Redesigning a minibinder against a DUF2071 domain-containing protein

This site on a DUF2071 domain-containing protein from Actinomycetota posed a mixed chemical problem: a binder had to satisfy exposed strand backbone, cover hydrophobic side chains and accommodate the charges around them. All structures and binding effects here were predicted by a model, and experiments might show otherwise.

Target sequence: MTATPGPSDTGSGEGSPLAGYPVTPPPLPGPVAFDQRWRELTFVHWPVRPESVEHLYPPGTRPDVFADGMTYVALVPFVMSSTKIGTALPLRYFGSFLETNIRLYSVDDAGRHGVLFRSLETARLAVVPVTRIGLGVPYTWAKMRMTRSDEQITYDSVRRWPRRGLRSLLTITIGDVVQPTALEIWLTARWGAHTRKAGRTWWLPNEHGPWPLQAAEIVELHDELLDASGVQPAGDRLRPLFSPGVRTRFGRPCLVQ

Starting 63-residue minibinder: FPRPRDGSSIILEWEQDGDRPPIVLTITGSNSRLSDDEIEWYRDYYDVDVERDDDDYVLEQRR

Modelled complex:
Amino acid sequence: MTATPGPSDTGSGEGSPLAGYPVTPPPLPGPVAFDQRWRELTFVHWPVRPESVEHLYPPGTRPDVFADGMTYVALVPFVMSSTKIGTALPLRYFGSFLETNIRLYSVDDAGRHGVLFRSLETARLAVVPVTRIGLGVPYTWAKMRMTRSDEQITYDSVRRWPRRGLRSLLTITIGDVVQPTALEIWLTARWGAHTRKAGRTWWLPNEHGPWPLQAAEIVELHDELLDASGVQPAGDRLRPLFSPGVRTRFGRPCLVQ
Amino acid sequence: FPRPRDGSSIILEWEQDGDRPPIVLTITGSNSRLSDDEIEWYRDYYDVDVERDDDDYVLEQRR
């Protein structure tokens, strides 16, 4: 059973694999809850068979499936910066940190296309319980490091809790500006997250402008987070993409069920 | 990320191990000073204060 299309943006062109997909963000509901910047961000994606991950999705959601019959998992290291409560209360230390996340792609019964986080590494210990309790977002505690030299970035994390010792190491070289494919738009134009909190499934909506995207080449990749998240790739990774970043704002969460 | 100038390279290192270690910028080459515009770029981009420490810059997160 497919979800009935909602009032979402349908700016996709006729006949494209993105027909009916919201390539621009819908208006945020309610006042801005968070305002933050995601910077120096790398996307690494693998195809995944939808049936292999269906058990990971909270009630009211399911794997989002692209025209190729596959869903996807991503490893996404970046710099989170300048987090504010609302638009005015800066969190400083606790709102600026290195993050590495593992995310799946989700759609709910209202036809909202988003992400389902499996883990979000941070060195900020207090972020872990606050976001888990407050938003149902599964932050994990880790030692985090980033080094950038000209066009080369290394992201390195070592998990402290839960499951001490899980490592994620990624080194890329940054290349030329690229235009995204239809699949890459579908993977990056995501306007919210699905979470599970207090026995309920929630939608946390966000908005940002188009990603400025550049090619990336992997120099080195050693990642234990993907397997620890219960996800097995079903094929070769896609080309990695780099972005200098976007400013994003989150609106009022709403129930899915 | 500001481009190298006069053949200089900028290396940024950020380590987070439960504490508040500074971000360290190491500039190699003939011109080791950041311009006022470059300092402002780092301040805005990383949400930090920028101070010179010997031949390096130390970028400290704001309290």
């Amino acid at each position: 059973m497919t979800a009935t299309p909602g009032p979402s943006d349908t700016g996709s062109g006729e006949g494209s694999p993105l027909a009916g997909y919201p390539v621009t963000p819908p208006p945020l509901p309610g006042p801005v809850a968070f305002d933050q910047r995601w910077r120096e961000l790398t996307f690494v994606h693998w195809p995944v068979r939808p049936e292999s991950v269906e058990h990971l999705y909270p009630p009211g959601t399911r794997p989002d499936v692209f025209a190729d019959g596959m869903t996807y998992v991503a490893l996404v290291p970046f710099v989170m910066s300048s987090t504010k409560i609302g638009t005015a209360l800066p969190l400083r230390y606790f709102g600026s940190f290195l993050e590495t996340n593992i995310r799946l792609y989700s759609v709910d019964d209202a036809g909202r296309h988003g992400v389902l986080f499996r883990s979000l590494e941070t060195a900020r210990l207090a972020v872990v319980p606050v976001t888990r309790i407050g938003l149902g977002v599964p932050y994990t505690w880790a030692k985090m490091r980033m080094t950038r030299s000209d066009e080369q970035i290394t992201y390195d994390s070592v998990r402290r809790w839960p499951r001490r010792g899980l490592r994620s190491l990624l080194t890329i070289t940054i290349g030329d500006v690229v235009q995204p494919t239809a699949l890459e738009i579908w993977l990056t134009a995501r306007w919210g997250a699905h979470t599970r909190k207090a026995g309920r499934t929630w939608w946390l909506p966000n908005e940002h402008g188009p990603w400025p995207l550049q090619a990336a080449e992997i120099v080195e990749l050693h990642d234990e987070l993907l397997d620890a998240s219960g996800v097995q790739p079903a094929g070769d990774r896609l080309r990695p993409l780099f972005s200098p970043g976007v400013r994003t704002r989150f609106g009022r969460p709403c129930l899915v069920q | 990320f500001p481009r190298p100038r006069d053949g200089s390279s900028i290396i940024l290192e950020w380590e987070q191990d439960g504490d508040r270690p500074p971000i360290v910028l190491t500039i190699t080459g003939s011109n080791s000073r950041l311009s006022d515009d470059e300092i402002e770029w780092y301040r805005d981009y990383y949400d930090v204060d920028v101070e010179r420490d010997d031949d390096d810059y130390v970028l400290e997160q704001r309290r």

The binder's first strand paired with the target's backbone, its L12, W14 and Q16 bonding to target R148, M146 and M144. Its helix presented Y45 and Y46 to target R39 and E40. Each step mutated the best design so far.

Step 1, W14L/Q16Y/R20F, scored far below the start. Binder W14 had covered target V79 and L98, Q16 had nestled among target F97, L98, A123 and M144, and R20 had rested on target Y93. The variant could not be placed reliably, leaving the cause unresolved.

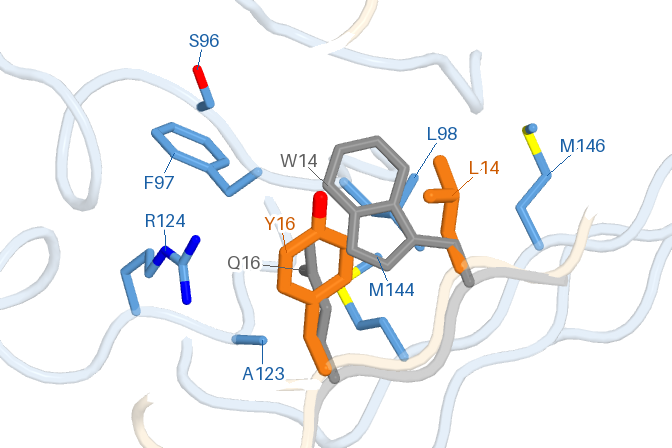
Binder Q16Y and W14L near target F97, L98 and M144, with old side chains gray, new ones orange and target residues blue. Dashes in these pictures mark polar contacts in a single prediction; only those that persist from model to model count as bonds in the text.

Step 2, I11V/E15D/R62S, scored level with the start and was not kept. Binder D15 lay against target R145, and S62 removed a positive charge beside target R92, along with the packing there. Hydrogen bonds to target D150 and R124 disappeared elsewhere, so gains and losses may have cancelled.

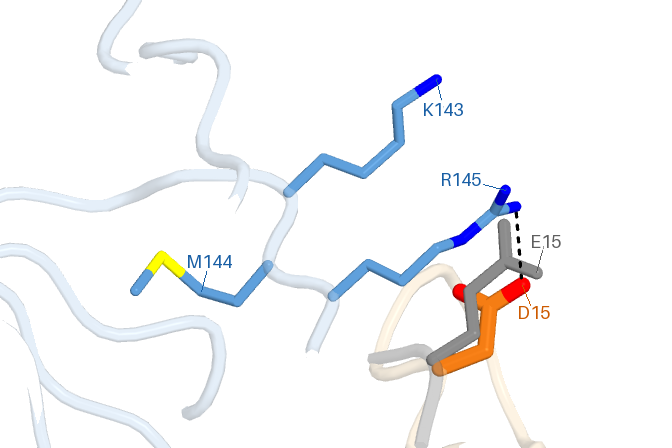
Binder E15D beside target K143, M144 and R145.

In step 3, D17T/Y45F/Q61V had a strongly negative predicted effect. No dependable complex emerged. All three mutations removed polar groups: binder D17 had formed a salt bridge with target R160, Y45 had hydrogen-bonded to the target's P244 backbone, and Q61 to target S96 and R124. Any of these losses could have mattered.

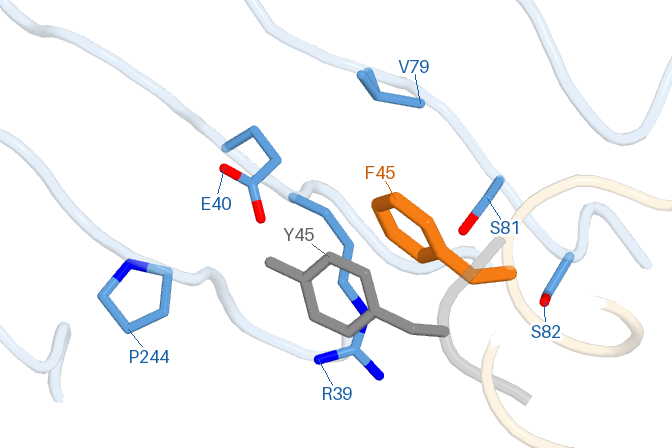
Binder Y45F near target R39, E40 and P244.

Step 4, Q16W alone, was far inferior by the score. The glutamine had packed closely while hydrogen-bonding to the backbone of target L98. A bulky indole probably could not reproduce that fit, though the variant's placement was too uncertain to confirm this.

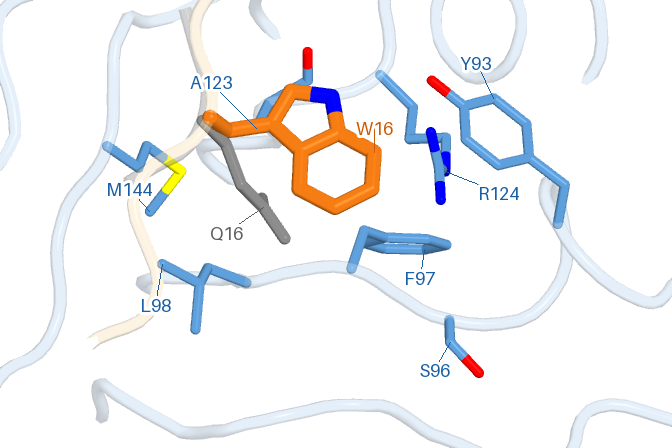
Binder Q16W among target F97, L98, A123 and M144.

Step 5, Y46T in the helix, scored far below the start. The tyrosine had hydrogen-bonded to target E40, and the variant had no convincing bound arrangement. Threonine may have been too short to reach, and its branched side chain generally suits helices poorly.

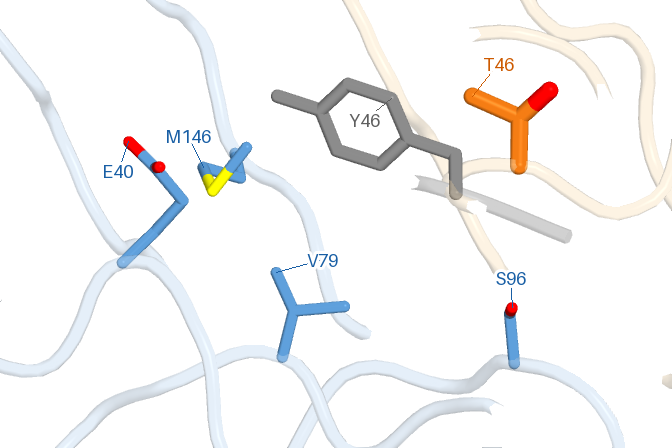
Binder Y46T near target E40 and V79.

For step 6, S9R/I11T in the first strand, the predicted effect was positive. Binder R9 replaced serine's hydrogen bond to target D150 with a salt bridge and also bonded to target S149. Binder T11 packed against and hydrogen-bonded to that same serine, which isoleucine had only grazed, while binder E13 gained a salt bridge with target R145. Polar partners seemed to suit this stretch, and both mutations were carried forward.

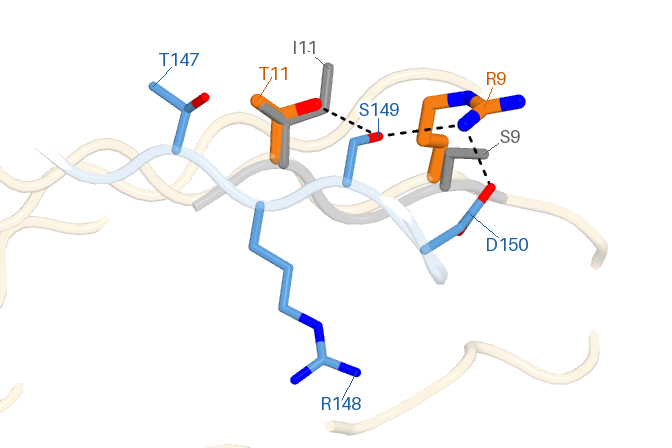
Binder S9R and I11T beside target S149 and D150.

Step 7, Y45H, scored above the best design so far and was kept. Histidine gave up tyrosine's bond to target P244 but hydrogen-bonded to target R39 and E40, plausibly because its compact ring can both donate and accept. Its backbone also reached target S81, while binder Y46 gained packing on target V79 and binder R62 a backbone bond with target Y93.

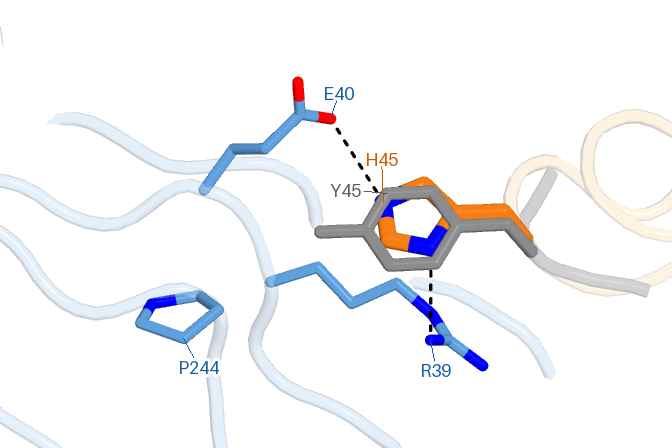
Binder Y45H with target R39, E40 and P244.

Step 8, I10P/T11H/H45Y, was inferior by the score. Binder P10 remained peripheral, and H11 kept the bond to target S149 but lost the packing. Binder Y45 bonded to target backbone in place of the R39 and E40 side chains. Undoing step 7 probably contributed, though proline might also have disturbed the strand.

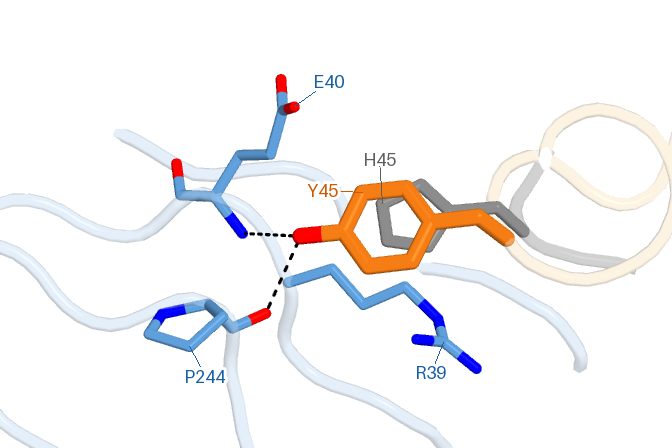
Binder H45Y with target R39, E40 and P244.

The predicted effect of step 9, L12Y/D17M/H45E, was strongly negative. With no trustworthy complex, only the old contacts offered clues. Binder L12 had paired with target R148, D17M removed the charge facing target R160, and H45E would have put an acid near target E40, inviting repulsion.

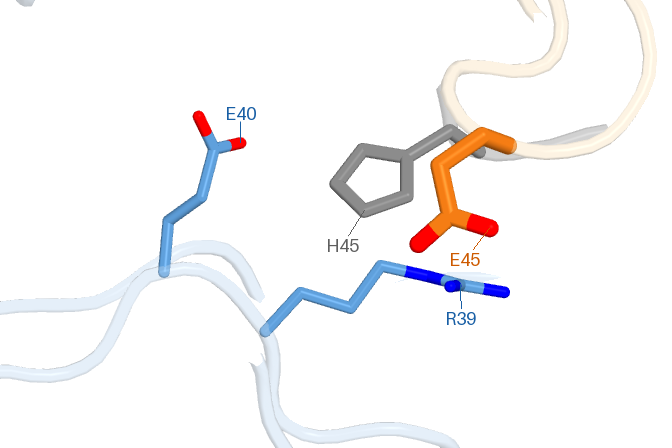
Binder H45E, laid onto the earlier design's pose, near target R39 and E40.

Step 10, Q61N, scored below the best design so far. Asparagine retained contact with target Y93 and R124 but lost the bond to the target's S96 backbone, and neighboring binder R62 lost its backbone bond with Y93. The amide apparently needed glutamine's extra carbon of reach.

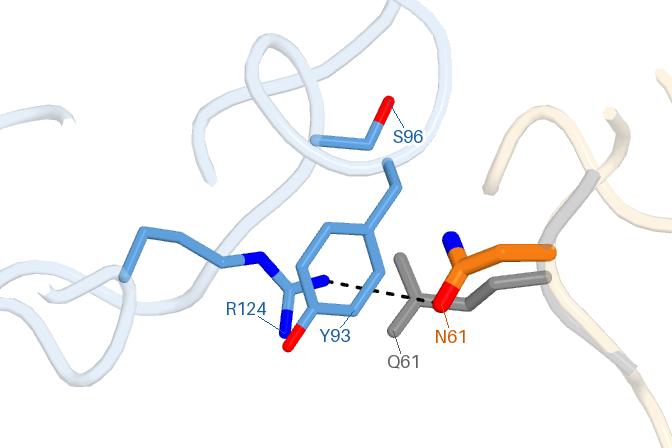
Binder Q61N near target Y93, S96 and R124.

Step 11, F1W/R9S/H45W, had an essentially neutral predicted effect and was set aside. Binder W1 extended its packing from target R148 to D150, while S9 traded the salt bridge with D150 for a hydrogen bond. Binder W45, like histidine, bonded to target E40, and it also lay against target P244. These changes may have offset one another.

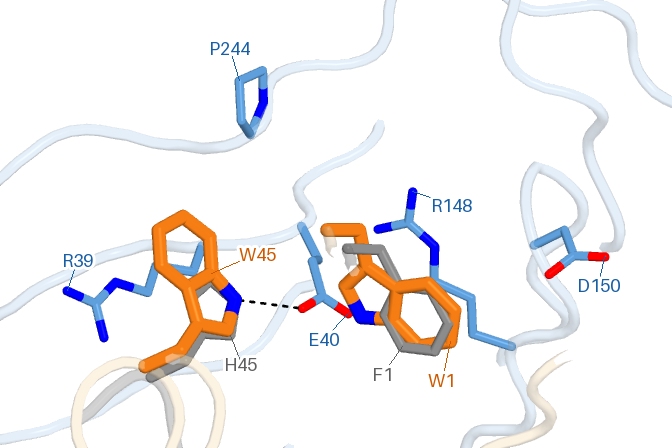
Binder H45W and F1W with target R39, E40, P244, R148 and D150.

In step 12, W14M/R20Y proved inferior by the score. Binder M14 preserved strand pairing and contact with target L98 but no longer covered target V79 and F97. Binder Y20 added target A123 and R124 to its Y93 contact. Losing the broad indole surface was a plausible cause, although neither mutation was tested alone.

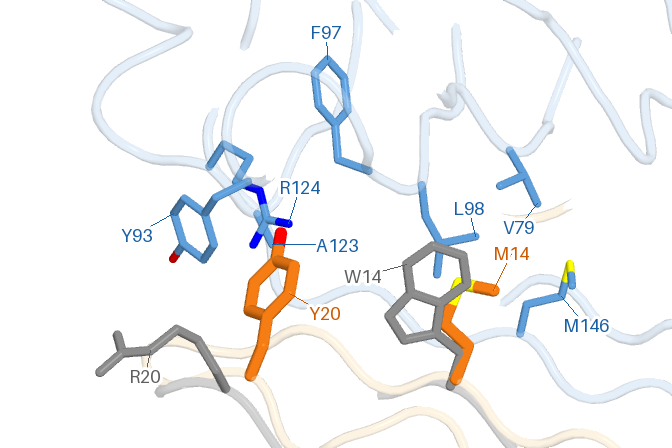
Binder W14M and R20Y near target V79, Y93, F97, L98 and R124.

Step 13, F1M/T11H/Q61N, scored far below the best design so far. Binder M1 still touched target R148, but H11 lost packing on target S149 and N61 only brushed target S96 and R124. The salt bridge from binder D47 to target R92 also vanished. Q61N had been unfavorable alone, and its companions apparently deepened the loss.

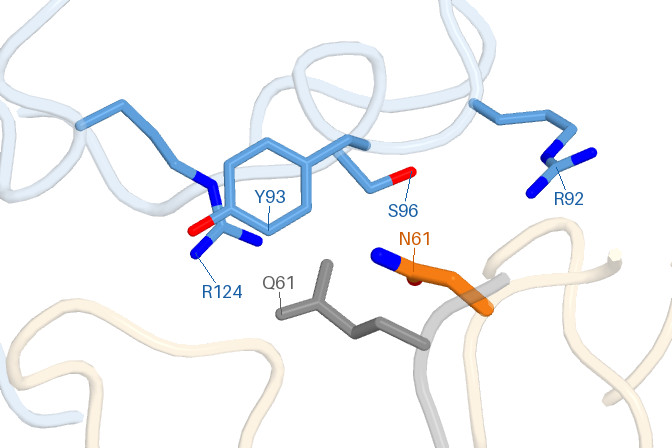
Binder Q61N with target R92, Y93, S96 and R124.

Step 14, R20E, left the score about unchanged and was not retained. This binder loop residue exchanged packing on target Y93 for a salt bridge with target R124. Exposed ion pairs compete with water, which may explain the lack of gain.

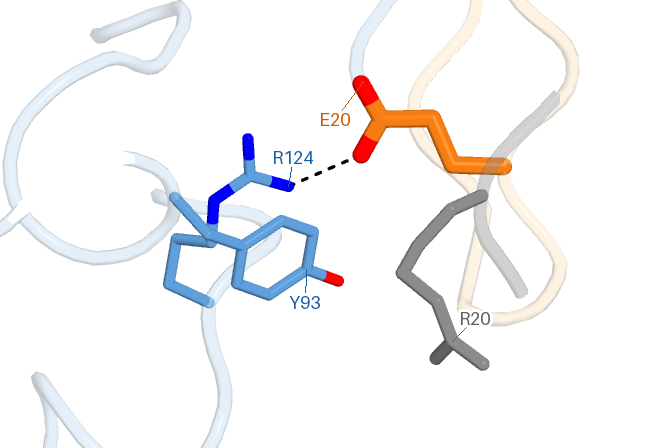
Binder R20E near target Y93 and R124.

Step 15, P4R/E13V/E40R on the binder, was superior by the score and was kept. Binder positions 4 and 40 had no lasting target contact before or after. Binder V13 lost glutamate's salt bridge with target R145 and its packing on target T147, and the bonds to target S81 and Y93 gained in step 7 disappeared. The contacts did not explain the gain, though valine's preference for strands might have helped.

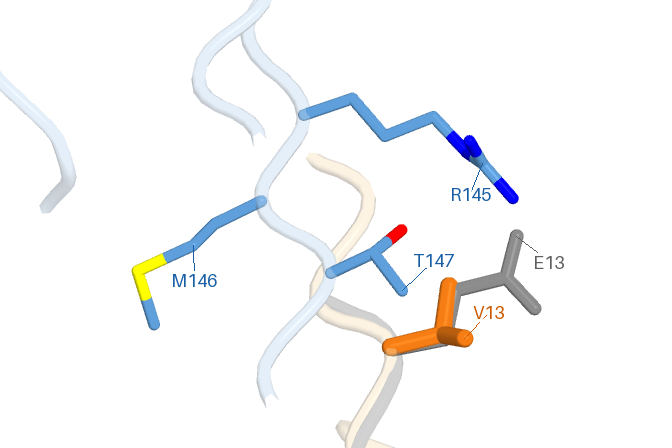
Binder E13V beside target R145, M146 and T147.

The overall best design carried P4R/S9R/I11T/E13V/E40R/Y45H and scored far above the start, with a confidently predicted interface.

Final sequence: FPRRRDGSRITLVWEQDGDRPPIVLTITGSNSRLSDDEIRWYRDHYDVDVERDDDDYVLEQRR

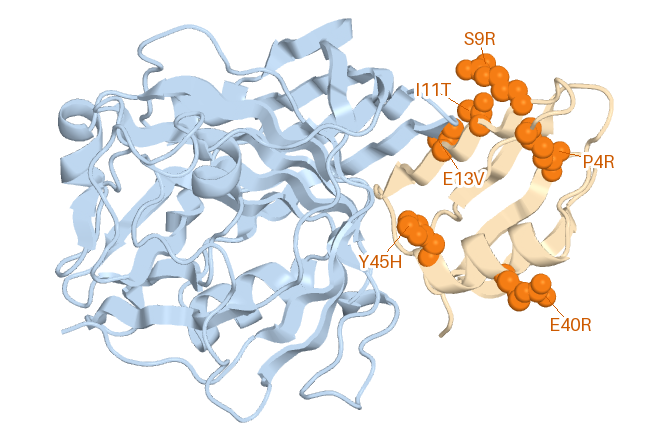
The whole final complex, with the target pale blue, the binder pale orange and side chains that differ from the start as orange spheres.

The predictions favored a binder strand paired through positions 12, 14 and 16, with a broad aromatic at 14 over target V79, F97 and L98, and glutamine at 16. They favored histidine at binder 45 and tyrosine at 46 against target R39 and E40, and glutamine's reach at binder 61. Acids at binder 17 and 47 remained paired with target R160 and R92. Arginine at binder 9 and threonine at 11 helped jointly, although their contacts did not persist in the final model, where binder F1 and R3 engaged target D150. The predictions argued against bulk at binder 16, shorter side chains at 46 and 61 and, less certainly because other mutations accompanied them, a smaller residue at 14, an uncharged one at 17 or an acid at 45.